# Reading the HypA site: an antibody over a lysine-bearing helix and a nearby strand

Lys12 is the residue to look at first on this face of the target. It sits on a helix with a greasy side and a polar side, and it offers a binder two things at once: a long aliphatic stem to cover and a positive charge to pair. The target is the hydrogenase maturation factor HypA from Bacteroidota, a protein that helps deliver nickel to hydrogenases, and the binder is an antibody Fv. Nothing here was measured in a lab: the structures and the effects on binding are all computed predictions.

HC and LC mark the antibody's heavy and light chains, numbered sequentially along each sequence as shown. Residues without either label belong to the target.

Target sequence: MHELSVVTSIVKIVQQEVDKIKGKSVLELYLEIGKLSGVEMSSFYFVWPQCINGNILSNTKLFVEEPEGKARCAECETEFYIEKSFDSCPNCKSPFKEIIAGRELKIKKIIIK

Starting antibody: VH: QVQLVQSGAEVKKPGSSVKVSCKASGGTLSSSFISWVRQAPGQGLEWMGWILSLLGVTNYAQKFQGRVIITADESSNTAYMELNSLKSEDTAVYYCAKEKSVPDDDDLILDLDPFDIWGQGTMVTVSS VL: DIVLTQTPLSLPVSLGDQASISCRSSQSSSPFGSSNSLHWYLQKPGQSPKLLIYKVSKRASGVPDRFSGSGSGTDFTLKISRVEAEDLGVYFCSQSDLDFPVTFGAGTKLELK

Predicted starting complex, target first:
């Protein structure tokens, strides 16, 4: 369900970008889907072929990067990798942090012919 | 400049259905999320669902699941919202709204954009 | 569903006053605190809503710079530095994320004393 909405949005944006330059087809598509994005990658890959059938992406090579989660401690500014929302700073044990990487959910590059 | 023009006001009896149209001019509907939002008299805004007709995909708010049908006709550039089994609490103004176009800058974020273009609204009154 | 709580529900002002409207969400749209999907609309009497501020702080086209948005996490604020007669109406905050139904705050009526 969530992954269906994500793929739907990708097809929509790619179609809009192709239309802007009056392109013919999409050769390659590069996505960033961070580990903290909330996207279940097995579900994403299950949904993908269903959603791209018969549209601008039907013959496109897909490349996906999955950036790791990173946070910056709000107290000591230590940067650390994070997997869970309530993980605390490994340096000072503060639960307060800013997520600085891993929430990516975007199109990185589109190769259009 | 995209504009959305909706069908006229309707008076309906409980248990019946209404179908509101939303015609776009100055641009195509097919590659944008089109949402339906209603507002009961003196009340706030309530999202009902969206359609992306490019893919034939709809998403309905749980409250309306089973009663609402959102469709689009690409040949007439028109979206439709049908609400079945009408009740008096369905008395409201019904709006169609188009999401903001993807910016020309480098932010291709996969998120639902806000509604920057709204139809004029269609009053639907349900009374016995 | 994300519940948006606006305060105050009614805000009487004199022309030229500064006005401030708060919107608090019941949760972030993701476990890691994404707040980019928070928007503000103005509905003038007898009119459709109009987009005012999007993605927390970005002004929509044609919106005067006396309007500013700020906030992060679950707490967001709309400010009007000097209220003019054309600013009267009902302000709604809204959240739109692919993971959640679109929701709106109950509205804040900006009205003359």
């Amino acid at each position: 369900m969530h992954e269906l909405s994500v793929v739907t949005s990708i097809v929509k944006i790619v179609q809009q970008e192709v239309d802007k330059i009056k392109g013919k087809s999409v050769l390659e598509l590069y996505l960033e889907i961070g580990k903290l994005s909330g996207v279940e990658m097995s579900s994403f890959y299950f949904v993908w072929p269903q959603c791209i059938n018969g549209n601008i992406l039907s013959n496109t090579k897909l490349f996906v990067e999955e950036p790791e989660g990173k946070a910056r401690c709000a107290e000591c500014e230590t940067e650390f990798y994070i997997e869970k929302s309530f993980d605390s700073c490994p340096n000072c044990k503060s639960p307060f942090k800013e997520i600085i990487a891993g929430r990516e959910l975007k199109i990185k590059k589109i190769i259009i012919k | 400049q995209v504009q959305l023009v909706q069908s006229g006001a309707e008076v309906k009896k409980p248990g019946s259905s209404v179908k509101v149209s939303c015609k776009a001019s100055g641009g195509t509907l097919s590659s944008s999320f089109i949402s339906w939002v209603r507002q009961a008299p003196g009340q706030g805004l309530e999202w009902m669902g969206w359609i992306l007709s490019l893919l034939g995909v709809t998403n309905y708010a749980q409250k309306f699941q089973g009663r609402v049908i959102i469709t689009a006709d690409e040949s007439s550039n028109t979206a439709y919202m049908e609400l079945n089994s009408l009740k008096s609490e369905d008395t409201a103004v019904y709006y169609c709204a188009k999401e903001k176009s993807v910016p020309d800058d480098d932010d291709l974020i996969l998120d639902l954009d806000p509604f920057d273009i709204w139809g004029q609204g269609t009053m639907v009154t349900v009374s016995s | 569903d994300i519940v948006l709580t606006q305060t105050p529900l009614s805000l009487p002002v004199s022309l030229g006053d500064q006005a401030s409207i708060s919107c608090r969400s019941s949760q972030s749209s993701s476990p890691f605190g994404s707040s980019n999907s928070l928007h503000w609309y103005l509905q003038k009497p007898g009119q459709s809503p109009k987009l005012l501020i999007y993605k927390v702080s970005k002004r929509a086209s044609g919106v005067p710079d006396r309007f500013s948005g700020s906030g992060s996490g679950t707490d967001f604020t709309l400010k009007i530095s000097r209220v003019e007669a054309e600013d009267l109406g009902v302000y709604f905050c809204s959240q739109s994320d692919l993971d959640f139904p679109v929701t709106f705050g109950a509205g804040t009526k900006l009205e003359l004393k």

In the starting model, HC Phe33 and HC Leu52 covered Thr8 and Lys12, while HC Glu99 formed a salt bridge with Lys12. HC CDR3 ran along the Leu105 to Ile107 strand, and HC Asp104 paired with Lys20. On the light chain, Phe32 sat among Leu36, Ile99 and Arg103, with Leu98 and Asp99 near Ser5 and His2.

## HC CDR1 beside Gln15

The first step made one substitution in HC CDR1, S30R. For this variant, the interface with the target was predicted to bind better, so Arg30 entered the working design. Ser30 had no steady partner, whereas Arg30 grazed Gln15. The longer polar side chain probably helped by reaching the helix's polar edge, though so light a contact explains only part of the gain.

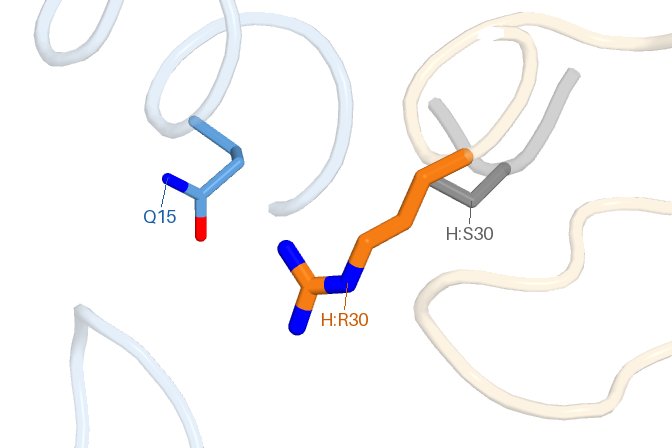
HC S30R beside the target's Gln15, with the old side chain in gray, the new one in orange and the target in blue. Only one of the repeated predictions is pictured each time, with dashes for its possible hydrogen bonds; the text counts only contacts that most of the models share.

## HC CDR3 along the strand

The second step combined HC D104N/L108V/I109R. Predicted binding was impaired, and the working design stayed as it was. Asp104 lost its salt bridge with Lys20, and Asn104 hydrogen-bonded to Gln16 and Glu17 instead. The modelled pose shifted, leaving Val108 against Ile10 and the strand, while the backbone of Arg109 bonded to Ser9. Losing a charge pair may have cost binding, but the three changes cannot be separated.

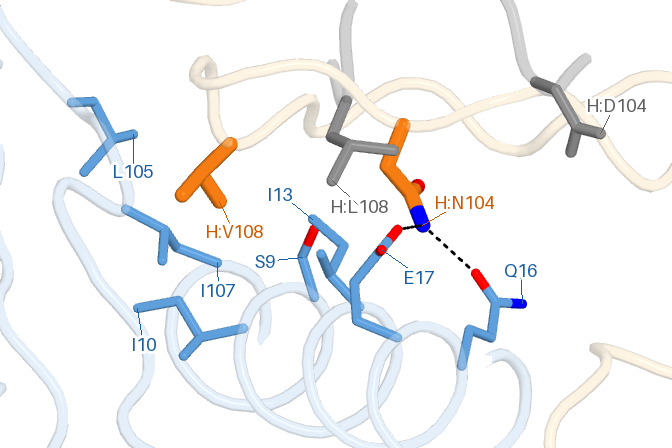
HC D104N/L108V near Ile13, Gln16, Glu17, Leu105 and Ile107, with the old binder laid onto the new pose.

## HC CDR2 over the helix

Next came HC L55G in CDR2 with LC G33E/S34G in CDR1. The trio appeared strongly detrimental to predicted binding and was dropped. Leu55 had rested on Thr8 and Val11, and LC Ser34 had sat against Arg103. The model gave no reliable placement for the variant, so its new contacts can't be read. Glycine's lack of a side chain would remove Leu55's cover from the helix, which is a plausible part of the loss.

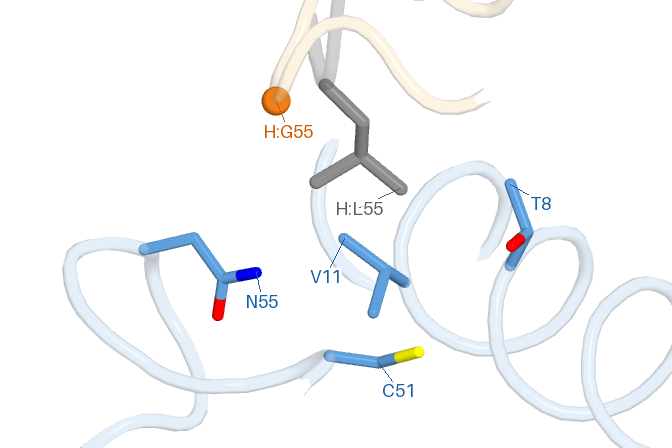
HC L55G near Thr8, Val11, Cys51 and Asn55.

The following step paired HC S31N/L52V. For this variant, the interface was predicted to bind much worse, and neither substitution was kept. Ser31 had touched Gln15 and used its backbone to bond to Gln16, while Leu52 had covered Lys12. Once more the binder could not be placed dependably. Valine is smaller than leucine and may have covered Lys12 less well, but Asn31 could equally be to blame.

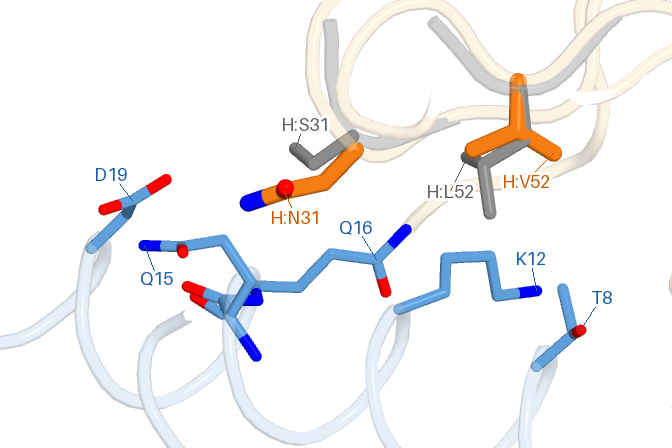
HC S31N/L52V near Thr8, Lys12, Gln15 and Gln16, laid onto the earlier design's pose.

## The strand and the loop at Arg103

HC L55I/I109T/L110I were then introduced together. Predicted binding was greatly improved, and all three joined the working design. Ile55 kept Thr8 and Val11 and added Asn55. Ile110 held its place on Ile10 and the strand, kept its backbone pairing with Leu105, and gained Val6. Thr109 only brushed the strand, and a salt bridge between HC Asp107 and Lys106 disappeared. The wider hydrophobic contact probably outweighed that loss, though the step doesn't say which substitution mattered most.

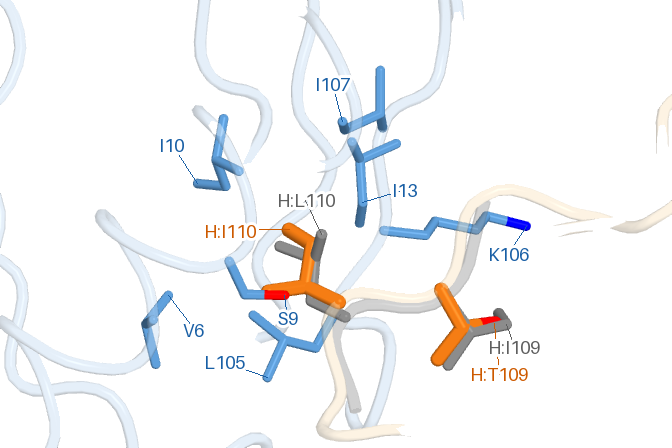
HC I109T/L110I near Val6, Ile10, Leu105, Lys106 and Ile107.

HC S101R was next tried with LC F32T. The pair appeared detrimental to predicted binding, and the working design was left alone. Arg101 touched Ile13 but brought its positive charge close to Lys12. LC Phe32 had lain against Leu36, Ile99 and Arg103; Thr32 gave that up for Leu105 and a backbone pairing with Ser37. The Lys20 salt bridge to HC Asp104 also went. Repulsion between like charges and a smaller side chain at LC 32 could each have contributed.

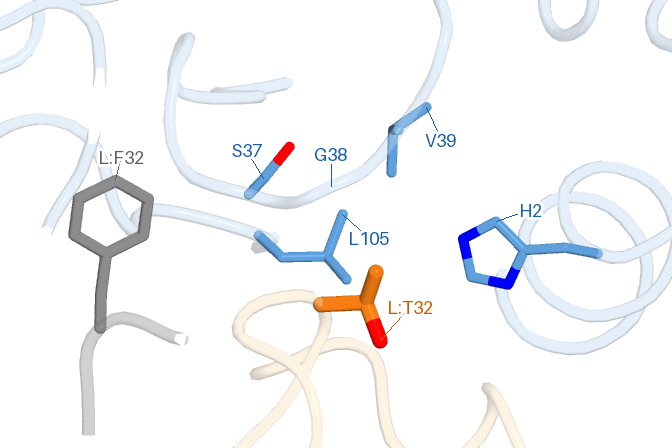
LC F32T near Ser37, Gly38 and Leu105, with the old binder laid onto the new pose.

HC I110L then put leucine back at 110 on its own. For this variant, the interface was predicted to bind worse, so Ile110 stayed. Leu110 kept Ile10, Leu105, Ile107 and the backbone pairing with Leu105, but lost Val6 and Lys106. The two side chains are equally greasy, so the difference probably lies in shape: isoleucine seems to fit this spot better.

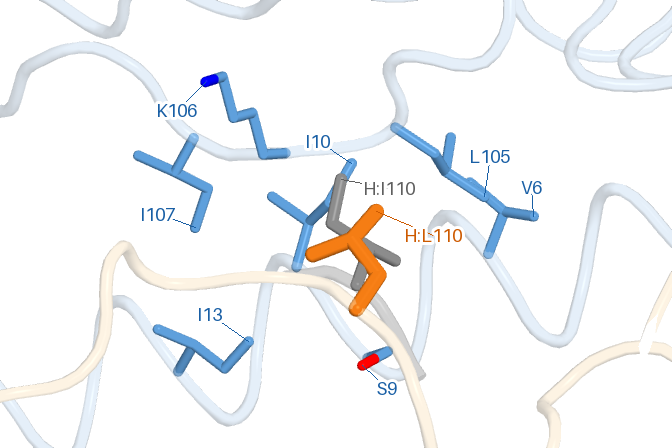
HC I110L near Val6, Ile10, Leu105, Lys106 and Ile107.

LC S34T was a single substitution in CDR1. Predicted binding was preserved, and Ser34 was retained. Both side chains came only lightly near Arg103. Serine and threonine are both small and carry a hydroxyl, which suits so small an effect. A backbone bond from HC Val102 to Lys20 was lost without visible cost.

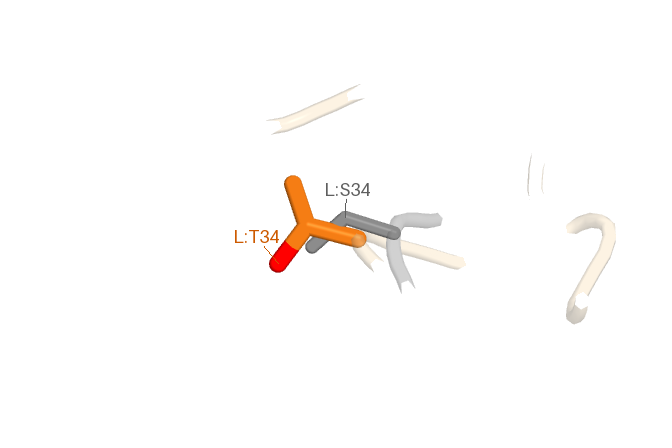
LC S34T, with no target residue close enough to be drawn.

## The helix from Thr8 to Asp19

HC S31T/I55L/S101G followed. The set appeared inconsequential for predicted binding, and the working design did not change. Thr31 kept the contact with Gln15 and the backbone bond to Gln16. Leu55 still covered Thr8 and Val11 but left Asn55, and Gly101 lost a faint touch on Gln16. Several neighboring contacts with Thr8 and Ser9 faded, while the HC Asp107 to Lys106 salt bridge returned. These gains and losses may have balanced.

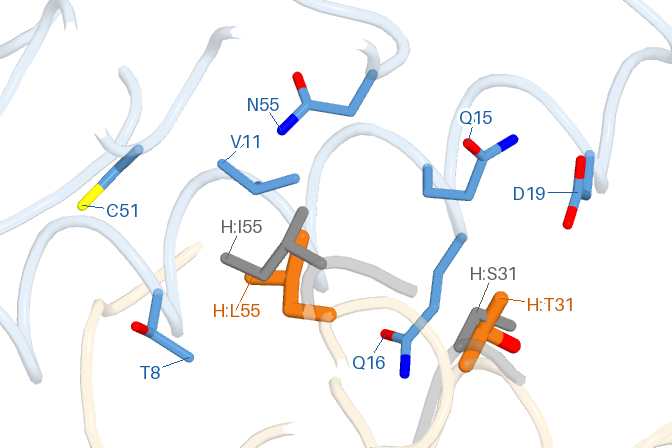
HC S31T/I55L near Thr8, Val11, Gln15, Gln16 and Asn55.

HC L54N was tested alone. For this variant, the interface was predicted to bind worse, and Leu54 was kept. Leu54 had rested firmly on Val11 and Gln15, while Asn54 only skimmed them. HC Arg30 picked up a salt bridge with Asp19, yet that did not make up the difference. A polar side chain is probably a poor cover for Val11.

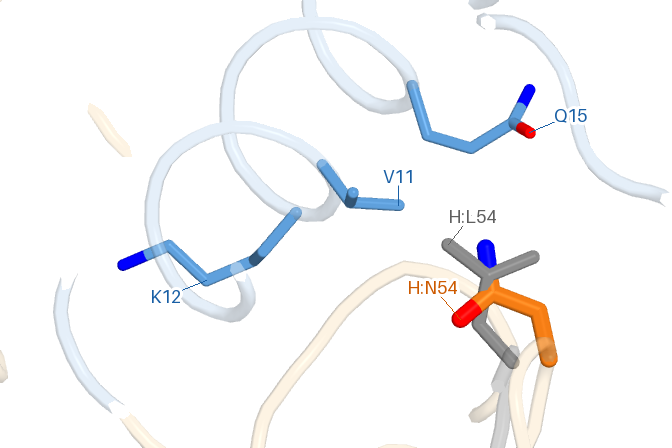
HC L54N near Val11, Lys12 and Gln15.

## Charges on the helix, and the His2 end

HC E99T/D104W came together with LC D99Y. Predicted binding was badly impaired, and all three were discarded. Thr99 and Trp104 found no steady partner, so the salt bridges to Lys12 and Lys20 both vanished. LC Tyr99 did well by contacts, staying on His2 and adding Ser37 and Gly38. Losing two charge pairs is the likeliest reason for the drop, although no single substitution was isolated.

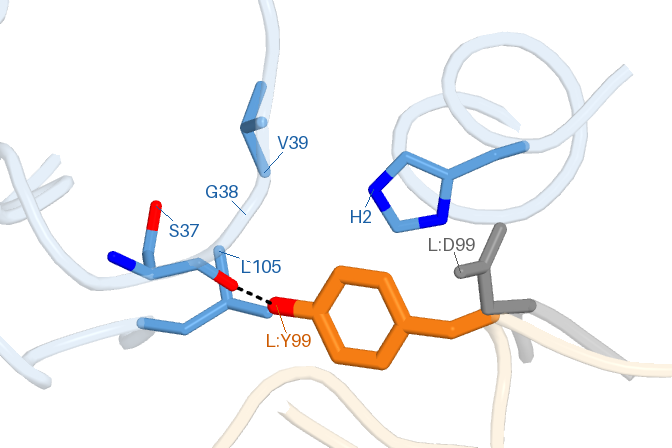
LC D99Y near His2, Ser37 and Gly38.

HC D104N/I110N was the next pair. It appeared strongly detrimental to predicted binding, and neither change was adopted. Asn104 gave up the Lys20 salt bridge for faint touches on Ile13 and Glu17. Asn110 left the strand and hydrogen-bonded to His2, as the pose shifted and HC Leu108 took over the pairing with Leu105. Putting a polar side chain where Ile110 had met greasy residues probably hurt, with the lost charge pair a second candidate.

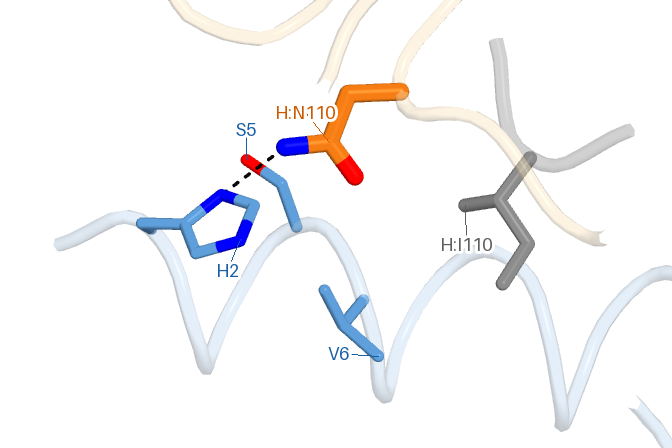
HC I110N near His2, Ser5 and Val6, with the old binder laid onto the new pose.

LC L98Q stood alone in CDR3. For this variant, the interface was predicted to bind worse, and Leu98 remained. Leu98 had covered Ser5 and Val6; Gln98 turned to His2, with a backbone bond there. Trading a greasy side chain for a polar one likely left Val6 less well covered.

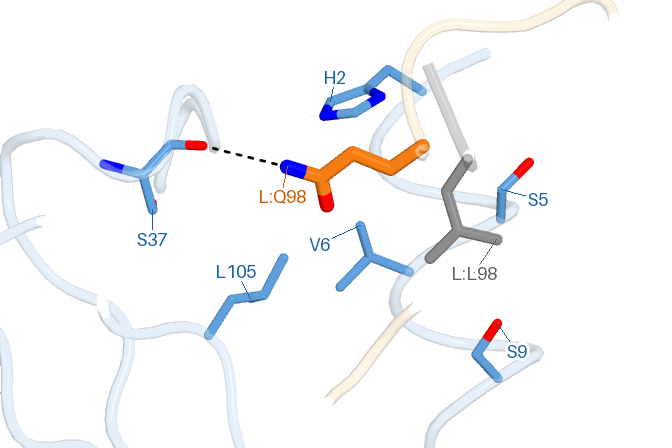
LC L98Q near His2, Ser5 and Val6.

## HC CDR1 and LC CDR3 at the helix's two ends

HC S32Y was combined with LC D99Q. Predicted binding was improved, and both substitutions entered the working design. Ser32 had only skimmed Lys12 and Gln16, whereas Tyr32 lay against Gln16, and HC Val102 gained a backbone bond to the same residue. LC Gln99 stayed on His2 but lost Asp99's hydrogen bond. Tyrosine's larger surface is the more visible gain, but the two effects were not separated.

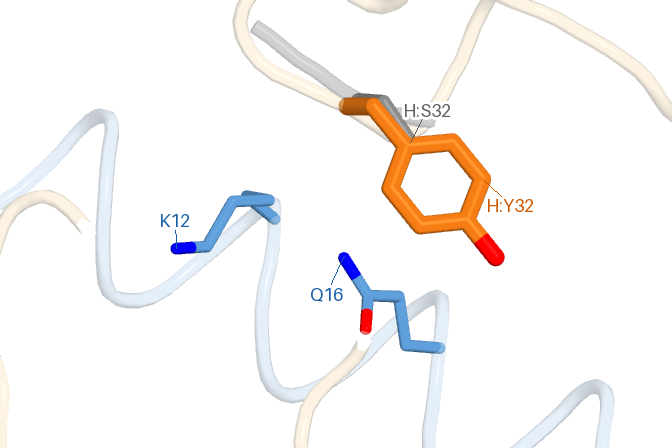
HC S32Y near Lys12 and Gln16.

HC L108G was then tried with LC Q99D, which restored the original aspartate. The pair appeared detrimental to predicted binding, so Leu108 and Gln99 stayed. Gly108 kept the backbone pairing with Ile107 but lost the side-chain cover over Ile13 and Glu17. LC Asp99 regained its hydrogen bond to His2. The missing leucine side chain probably accounts for some of the loss.

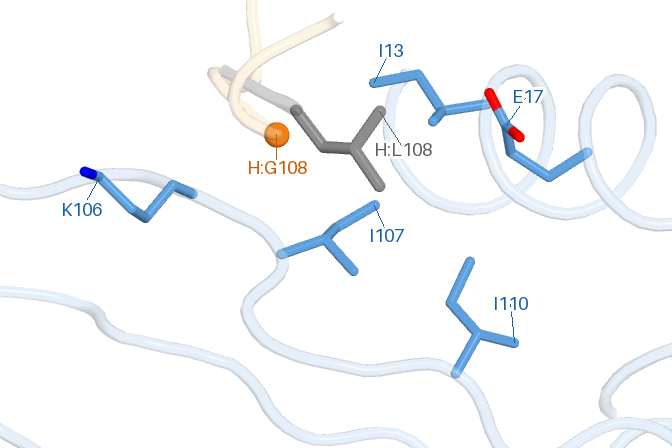
HC L108G near Ile13, Glu17 and Ile107.

## LC CDR1 and the Thr8 to Lys12 face

LC S30Q was a lone substitution. For this variant, the interface was predicted to bind no differently, and Ser30 was kept. Ser30 had lightly met Leu36, and Gln30 lightly met Arg103. Swapping one weak polar contact for another would be expected to matter little.

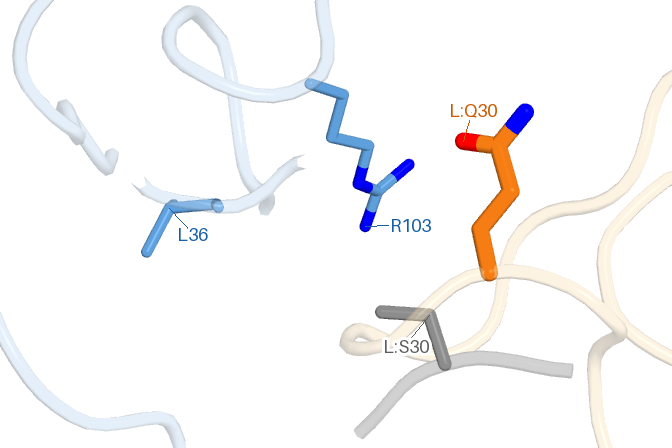
LC S30Q near Leu36 and Arg103.

HC F33Q was paired with LC L98M. Predicted binding was severely impaired, and the working design was unchanged. Phe33 had covered Thr8, Ser9 and Lys12; Gln33 merely grazed Thr8 and Lys12, and nearby contacts with Gln15 and Gln16 fell away. LC Met98 kept Ser5 and Val6 but not Ser9. Losing the aromatic ring looks the likelier cause, though the methionine was never tested alone.

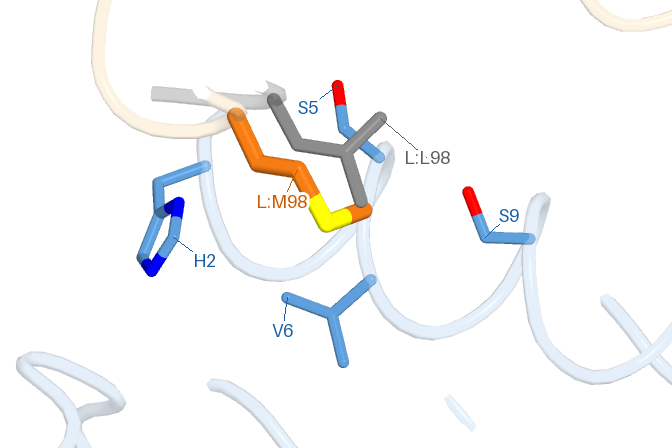
LC L98M near His2, Ser5, Val6 and Ser9.

## The best design as a whole

The best design was therefore the one carrying HC S30R/S32Y/L55I/I109T/L110I and LC D99Q. It was predicted to bind far better than the starting antibody.

Best design: VH: QVQLVQSGAEVKKPGSSVKVSCKASGGTLRSYFISWVRQAPGQGLEWMGWILSLIGVTNYAQKFQGRVIITADESSNTAYMELNSLKSEDTAVYYCAKEKSVPDDDDLTIDLDPFDIWGQGTMVTVSS VL: DIVLTQTPLSLPVSLGDQASISCRSSQSSSPFGSSNSLHWYLQKPGQSPKLLIYKVSKRASGVPDRFSGSGSGTDFTLKISRVEAEDLGVYFCSQSDLQFPVTFGAGTKLELK

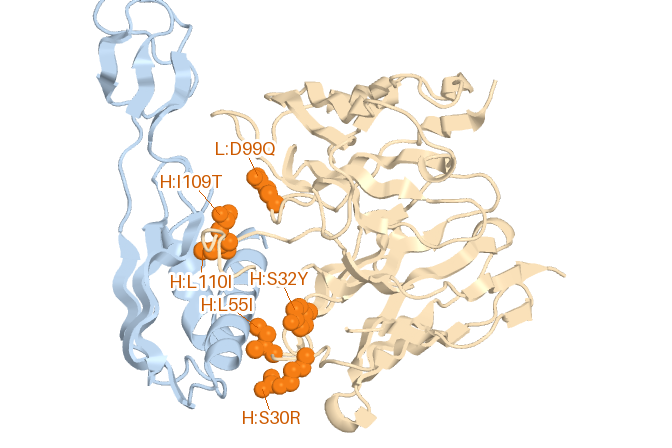
The whole final complex, with the target in pale blue, the binder in pale orange and the side chains that differ from the start as orange spheres.

## What this target wants from a binder

The predictions favor a greasy cover over the helix, with charges placed around it. HC Leu54 and LC Leu98 have the clearest support, since a polar replacement alone weakened predicted binding at each. HC 55 accepted leucine or isoleucine; glycine there appeared only in a poor combination. HC Phe33 also looks important over Thr8 and Lys12, though glutamine was tried only alongside another change.

Against the strand, isoleucine at HC 110 was favored over leucine in a direct comparison, and asparagine fared badly in a pair. Leucine at HC 108 seems worth keeping, as does phenylalanine at LC 32, but their replacements were never tested alone.

Acids at HC 99 and HC 104 suit Lys12 and Lys20. Every variant that removed one was predicted to do worse, always with other changes present. Adding positive charge near Lys12 looks unwise, with the same caution. At the polar edge, arginine at HC 30 helped alone, while tyrosine at HC 32 helped only together with LC Gln99. LC 30 and LC 34 tolerated small polar changes, so they are less promising places to look for gains.